The target is a serine hydrolase domain-containing protein from the fungus Pseudogymnoascus, and the binder is a 78-residue minibinder.

Target sequence, which may be one domain of the protein: MRFLCLHGLGCNADIFEAQTAQIREQLGDSHTFDFPEGEYDIPAPKEITAIYPPPYLSWHPPHTLDTHIAQGLLDIRTYIADNGPYDACLGFSQGAVMLALLLLEDSAAAIKSSTTNGTTNDSSANSNGTNGTSTTNGSSNGSTTPPTPLFDLAIFLSGSLYPLATPLLASGARISIPTTHVWGGKRDYVTLNGAGEALRDACVSEGRVVVEHGEGHVVPRGEGGVRAVVGGVERGG

Starting binder: SLEKLRDKLEKIAKKHGVTSFEIIEDKGVFIQVEGDDDALKRRILEKAAEEIGKELKKAGYDYFVDFVVEGAAFIQVF

This is the structural model for those sequences.
Amino acid sequence: MRFLCLHGLGCNADIFEAQTAQIREQLGDSHTFDFPEGEYDIPAPKEITAIYPPPYLSWHPPHTLDTHIAQGLLDIRTYIADNGPYDACLGFSQGAVMLALLLLEDSAAAIKSSTTNGTTNDSSANSNGTNGTSTTNGSSNGSTTPPTPLFDLAIFLSGSLYPLATPLLASGARISIPTTHVWGGKRDYVTLNGAGEALRDACVSEGRVVVEHGEGHVVPRGEGGVRAVVGGVERGG
Amino acid sequence: SLEKLRDKLEKIAKKHGVTSFEIIEDKGVFIQVEGDDDALKRRILEKAAEEIGKELKKAGYDYFVDFVVEGAAFIQVF
Repeated sequence: MRFLCLHGLGCNADIFEAQTAQIREQLGDSHTFDFPEGEYDIPAPKEITAIYPPPYLSWHPPHTLDTHIAQGLLDIRTYIADNGPYDACLGFSQGAVMLALLLLEDSAAAIKSSTTNGTTNDSSANSNGTNGTSTTNGSSNGSTTPPTPLFDLAIFLSGSLYPLATPLLASGARISIPTTHVWGGKRDYVTLNGAGEALRDACVSEGRVVVEHGEGHVVPRGEGGVRAVVGGVERGG
Repeated sequence: SLEKLRDKLEKIAKKHGVTSFEIIEDKGVFIQVEGDDDALKRRILEKAAEEIGKELKKAGYDYFVDFVVEGAAFIQVF
């Protein structure tokens, strides 16, 4: 599988490549991994700056409005358009949040397209739904088939949801591909308040796997944590 | 240490209507708001995080506000 790999806050491509080395080694040589970078400089935690040289990057500007997050999502979509396709996406922390939003946006868009085109249940009563003047934007594709998904598999390492996901979920949007949810235990803040569970519950139960490694809010590096992630990926695939 | 700021930061959080406050050692500040009004909860969290962030800056920290779920936020420190 060809993986897109989305780094955490205050990281970069080289850092995330180093962090995932044990996971990638255990997955084996039949997979390839692509490590894009966020566009926005930010201070990094001491755990990062003590080991790795700059830059330290974010997928969107810090301390920001929903419109800045939407720009970050567009930047990632542009990267996928230029360098894809990919079979799977692996996100850590902020990267996992961005991955979740990409997939929820696509789900919401598919629901909205289906709703605006299907004014009747049986479609046999379809008026001439051309790009007509009386229908919203005339999304004339009466297609009931969702577009090709960005990924066939998603892996969320210490993932959560931004509040921007709330209206998407309220529209009925769900992540419908196989998902693996990886939590770091007590020292991972996504496990302390139901944040990781909120992301898990935004995903369909079929092909959904949850694993825990106990190493905290980090990409796991211990043998047990790495095996749990790889096992979850292989079971979801 | 972030713990030395606890009383000040917790007072700020409670002033805005935060109902749960926790320091996660060497990582940041976790705040929660209970209630049925999602827009009000988000507004409370945004205002509390802004003022907490200003106090963190005065104390020599950098920070990033990470809204993880409806009714909760994590202010990561550096």

The site consists mostly of loops. It includes the target's P43 to P45, its H60 to T64 and S160 to P163 stretches, L9, and the region around Y189, along with the acidic E47 and D66. All structures and outcomes here are computed predictions, untested by experiment. Each mutant is made from the running best and compared with it.

## Mutant 1: R42V

What happens when the arginine in the binder's second helix becomes valine?

Prediction: R42V is predicted to impair binding. Binder R42 forms a salt bridge with target D66 and rests against target P163. Valine is short and uncharged, so losing the charge pair is a likely cause, though the mutant cannot be placed reliably on the target. R42 stays.

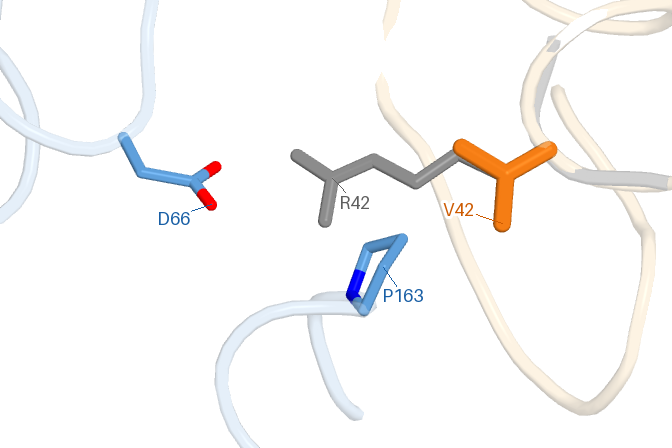
R42V laid onto the earlier pose, with the old side chain in gray, the new one in orange, and target D66 and P163 in blue. These views use one predicted model apiece and draw its polar contacts as dashes; the text goes by what most predictions agree on, which may be fewer bonds.

## Mutant 2: F67K, V68H and F78V

How does the binder respond to F67K and V68H in its third strand, plus F78V in its fourth?

Prediction: This mutant is expected to be a weaker binder. Binder F67 lies against target P163, and binder F78 covers the target's P43 to P45. Binder V68 touches target Y189 and A195 and pairs its backbone with target L161.

No dependable pose emerges. Making two hydrophobic residues polar and shrinking a third probably costs packing, but the blame cannot be divided among them. None is kept.

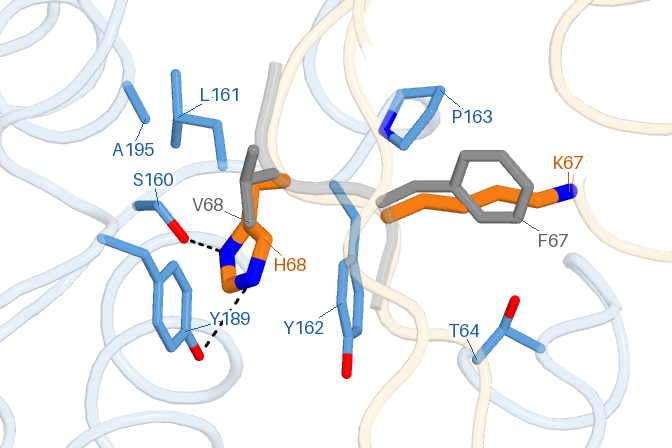
V68H and F67K with target L161, P163, Y189 and A195.

## Mutant 3: Y63V

What does a valine do in place of the third strand's tyrosine?

Prediction: With Y63V, predicted binding is reduced. Binder Y63 leans on target H63 and also hydrogen-bonds to it through the backbone. Valine could in principle keep a backbone bond, which points to the missing ring as the problem, although the mutant's placement is uncertain. The starting design remains the running best.

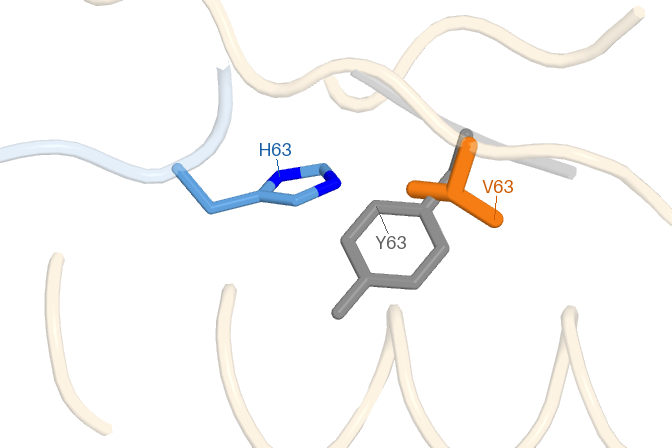
Y63V laid onto the earlier pose beside target H63.

## Mutant 4: R42Y and G53I

What follows from making both R42Y and G53I in the second helix?

Prediction: The pair is predicted to be harmful. Tyrosine is large, but it cannot replace arginine's salt bridge to target D66. Binder G53 has no consistent target contact, so an isoleucine there might act through the binder's own fold. Without a trustworthy model of the complex, either explanation remains open, and both substitutions are dropped.

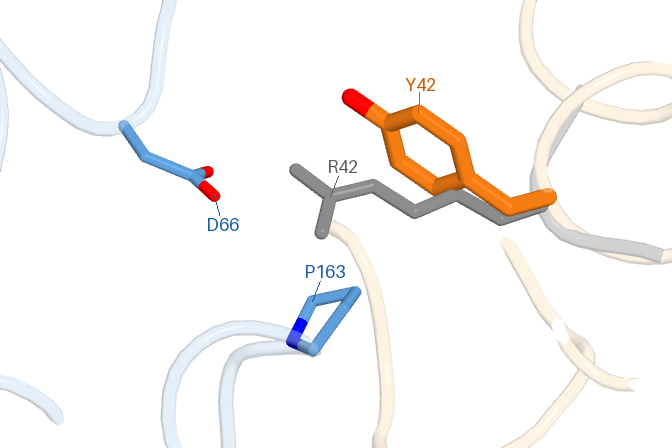
R42Y laid onto the earlier pose near target D66 and P163.

## Mutant 5: F64Y and F67M

How do F64Y and F67M, replacing two third-strand phenylalanines, affect binding?

Prediction: The mutant is predicted to bind more tightly. Binder F64 touches target L9, H60 and P62, whereas Y64 keeps L9 and P62 and trades H60 for I42, H63 and T64. Binder M67 preserves the contact with target P163 and adds packing and a backbone hydrogen bond to target T64.

Elsewhere, binder V65 gains packing and a backbone bond with target H63, and binder I24 meets target Y189. The strand seems to settle closer against the loop, though neither substitution can take sole credit. Both enter the running best.

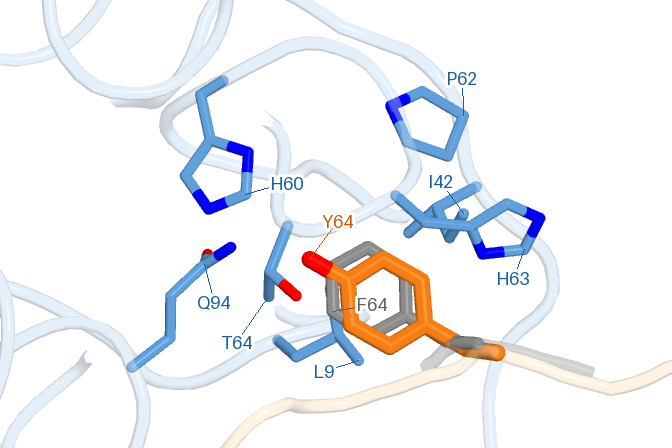
F64Y among target L9, I42, H60, P62, H63 and T64.

## Mutant 6: E22H

Does it matter if a glutamate in the first strand becomes histidine?

Prediction: E22H leaves predicted binding about unchanged. Binder E22 only grazes target L192, and H22 only grazes target N193, so this peripheral position probably contributes little. A salt bridge appears between binder E25 and target R187 without a clear net benefit. The running best keeps E22.

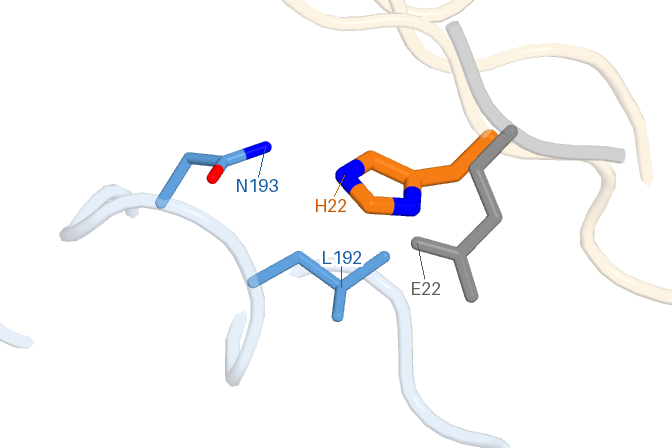
E22H next to target L192 and N193.

## Mutant 7: D66Q

What if the binder's own D66, in the third strand, becomes glutamine?

Prediction: D66Q is predicted to be harmless, with no clear gain. Both side chains hydrogen-bond to target Y189, suggesting that the negative charge is dispensable. Binder Y64 loses contact with target I42, H63 and T64, at little apparent cost. The substitution is not carried forward.

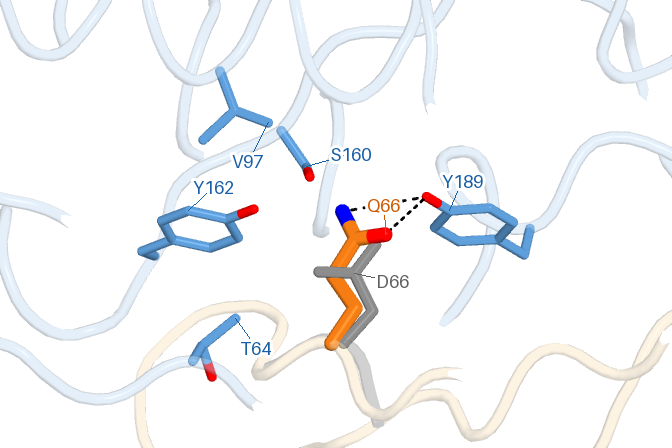
Binder D66Q with target T64, V97, S160, Y162 and Y189.

## Mutant 8: I24M, Y64Q and F74R

What is the combined effect of I24M, Y64Q and F74R, each on a different strand?

Prediction: Predicted binding is greatly reduced. Binder I24 sits against target Y189 and L192, and binder F74 also meets Y189. Binder Y64 spans target L9, I42 and P62 to T64.

The mutant has no reliable bound arrangement. Exchanging two aromatic rings for polar or charged side chains plausibly strips packing from two patches at once, but the individual effects are not separated. All three are discarded.

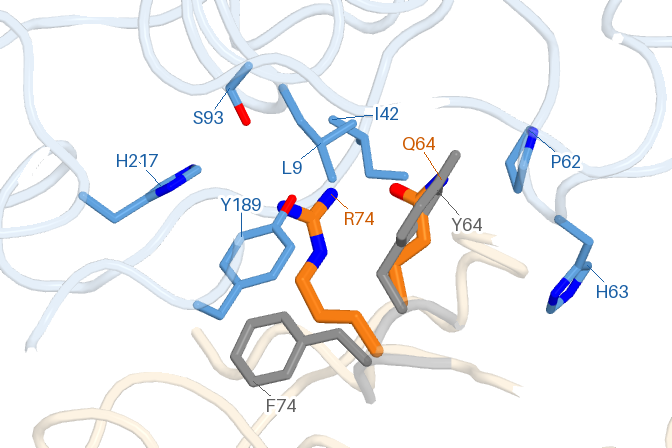
Y64Q and F74R with target L9, I42, P62, H63 and Y189.

## Mutant 9: V68Y

How does a tyrosine compare with the valine at binder position 68?

Prediction: V68Y is predicted to improve binding. Binder V68 touches target Y189 and A195 and makes backbone hydrogen bonds with target S160 and L161, while Y68 simply rests on S160. Binder E70 gains contact with target G194 and A198.

There are further losses, as binder I24, Q32 and Y64 give up interactions with target L192, N193 and T64, respectively. The contacts alone do not explain the gain. Y68 joins the running best.

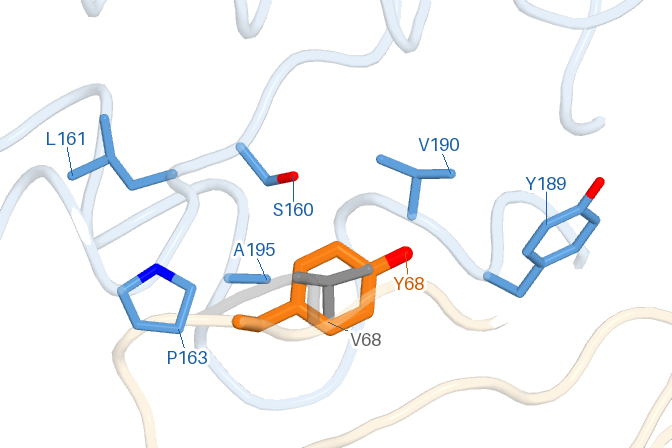
V68Y near target S160, L161, Y189 and A195.

## Mutant 10: F78R

What happens when the binder's last residue changes from phenylalanine to arginine?

Prediction: The F78R mutant is expected to be a much weaker binder. Binder F78 lies across target P43, A44 and P45, whose nonpolar side chains suit a ring and offer no partner for a charge. That mismatch is the likely cause, though where the arginine would sit is unresolved. F78 is retained.

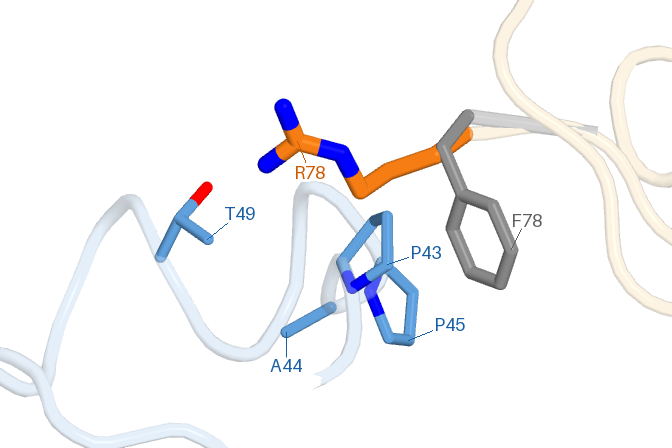
F78R laid onto the earlier pose by target P43, A44 and P45.

## Mutant 11: K27R, D62E and Q76E

Do K27R, D62E and Q76E, spread over three strands, shift the balance?

Prediction: Predicted binding is essentially unchanged. Binder K27 has a salt bridge with target E47, while R27 instead hydrogen-bonds to target Y189. Binder E62 touches target P43 as D62 does, and position 76 only brushes target L9 and Y189 either way. Binder V65 gains a backbone bond with target T64. These small exchanges may cancel, and the running best stays as it is.

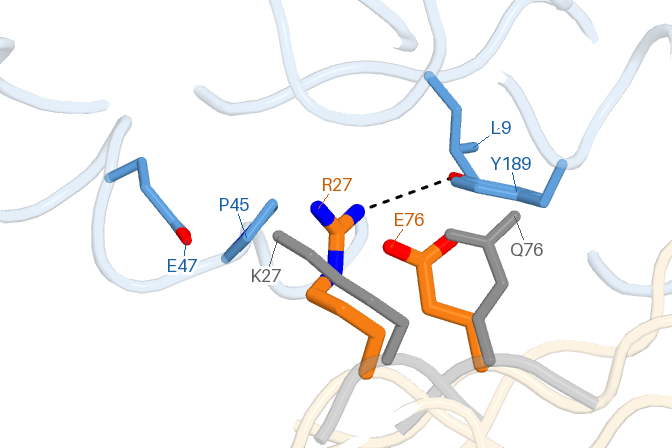
K27R and Q76E with target L9, P45, E47 and Y189.

## Mutant 12: Y64F, M67I and Y68V

How does the third strand fare with Y64F, M67I and Y68V together?

Prediction: This mutant is predicted to bind far more weakly. In the running best, binder Y64 hydrogen-bonds to target Q94 in addition to its packing. Binder M67 engages target T64 and P163, and binder Y68 meets target S160. The mutant's contacts cannot be assigned with confidence.

Positions 64 and 68 return to their starting residues, so part of the loss probably reflects undoing earlier gains. Isoleucine, branched close to the backbone, may also fit less easily than flexible methionine. The set is not kept.

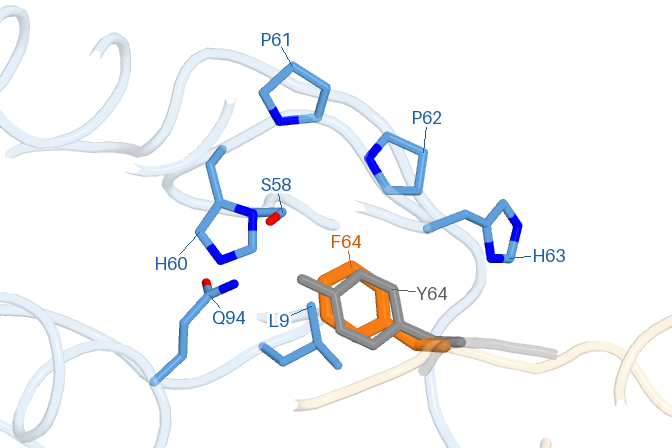
Y64F with target L9, H60, P62, H63 and Q94.

## Mutant 13: Y68M

What does methionine do in place of the tyrosine at position 68?

Prediction: Y68M is predicted to be helpful. Binder M68 keeps tyrosine's contact with target S160 and also reaches Y189 and A195. A long, flexible side chain may fit this surface better than either a rigid ring or a short valine.

Binder F30 gains target L192, binder Y64 regains target T64, and binder D66 hydrogen-bonds to target Y189, while binder E70 leaves target G194 and A198. This mutant becomes the running best.

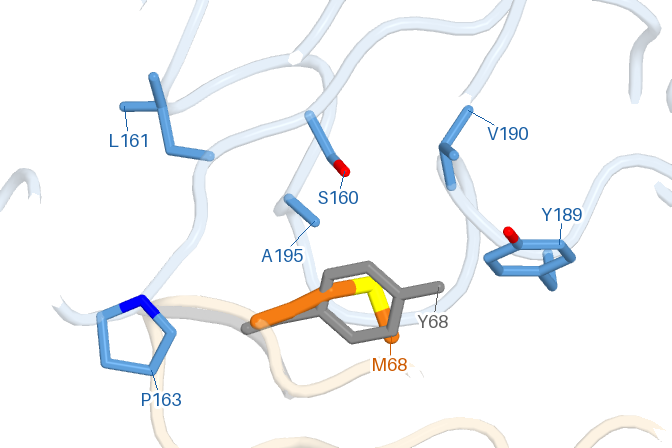
Y68M beside target S160, Y189 and A195.

## Mutant 14: Y64F, D66W and A72I

What comes of combining Y64F and D66W in the third strand with A72I in the fourth?

Prediction: Predicted binding is improved. Binder D66 offers a hydrogen bond to target Y189, whereas W66 nestles among target L9, Q94, Y162 and V190. Binder I72 reaches target A195, where A72 has no steady contact. Binder F64 loses the hydrogen bond to target Q94 and the contact with T64, but picks up I42 and H60.

Binder K27 and F30 now touch target Y189, and binder V65 gains a backbone bond to target T64, while binder M68 loses its packing. Tryptophan covering a largely hydrophobic patch is an attractive explanation, but no mutant isolates it. All three are carried forward.

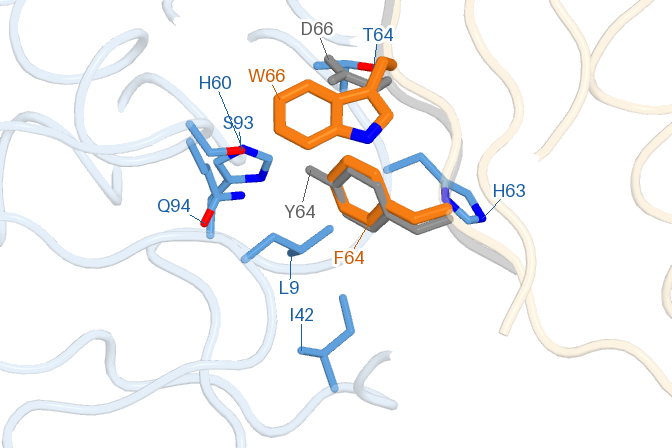
Y64F and D66W among target L9, I42, H60, H63 and Q94.

## Mutant 15: Y63R

How does arginine perform at binder position 63?

Prediction: Y63R is predicted to impair binding severely. Binder Y63 still lies against target H63, and the mutant yields no convincing pose. Since valine also reduces predicted binding here, the aromatic ring probably matters, either for meeting the histidine or for supporting the strand. Y63 stays.

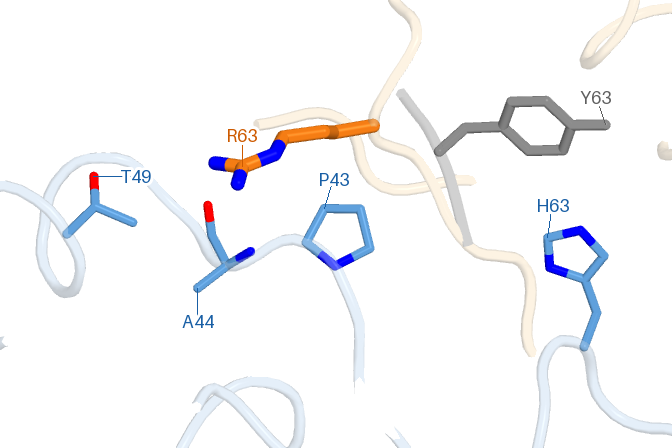
Y63R laid onto the earlier pose with target P43, A44 and H63.

## The overall best

The best design is mutant 14, which is predicted to bind far more tightly than the start and has a confidently modelled interface. It carries D66W, F67M, V68M and A72I, with position 64 back at phenylalanine.

Final binder: SLEKLRDKLEKIAKKHGVTSFEIIEDKGVFIQVEGDDDALKRRILEKAAEEIGKELKKAGYDYFVWMMVEGIAFIQVF

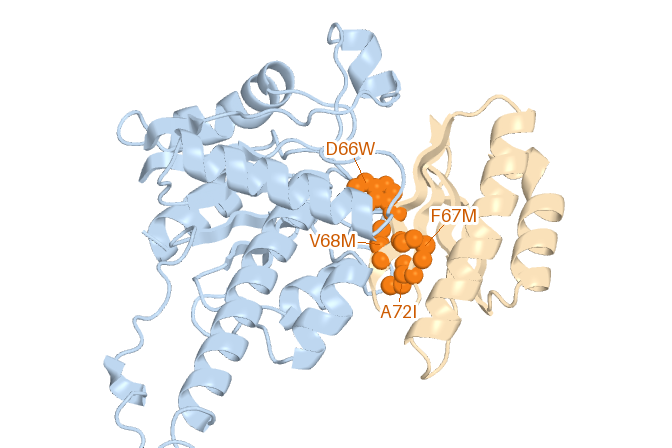
The final complex, with the target in pale blue, the binder in pale orange, and side chains that differ from the start as orange spheres.

## What this target wants

The predictions favor a largely hydrophobic third strand, held by backbone hydrogen bonds from binder V65, M67 and V69 to the target's H63, T64 and L161. Along it, they favor tyrosine at 63, phenylalanine or tyrosine at 64, and methionine at 68, although M68 has no steady target contact in the final complex. Tryptophan at 66, methionine at 67 and the fourth strand's isoleucine at 72 are supported only in combination with other substitutions.

Around that strand, the predictions favor keeping binder R42 opposite target D66, and binder F78 on the target's P43 to P45. Binder F30 and F74 supply rings against target Y189, though neither is varied alone. The polar exchanges tried at binder positions 22, 27, 62, 66 and 76 make little predicted difference. The changes to avoid are removing the arginine at 42 and replacing interface rings, especially Y63 and F78, with small or charged side chains.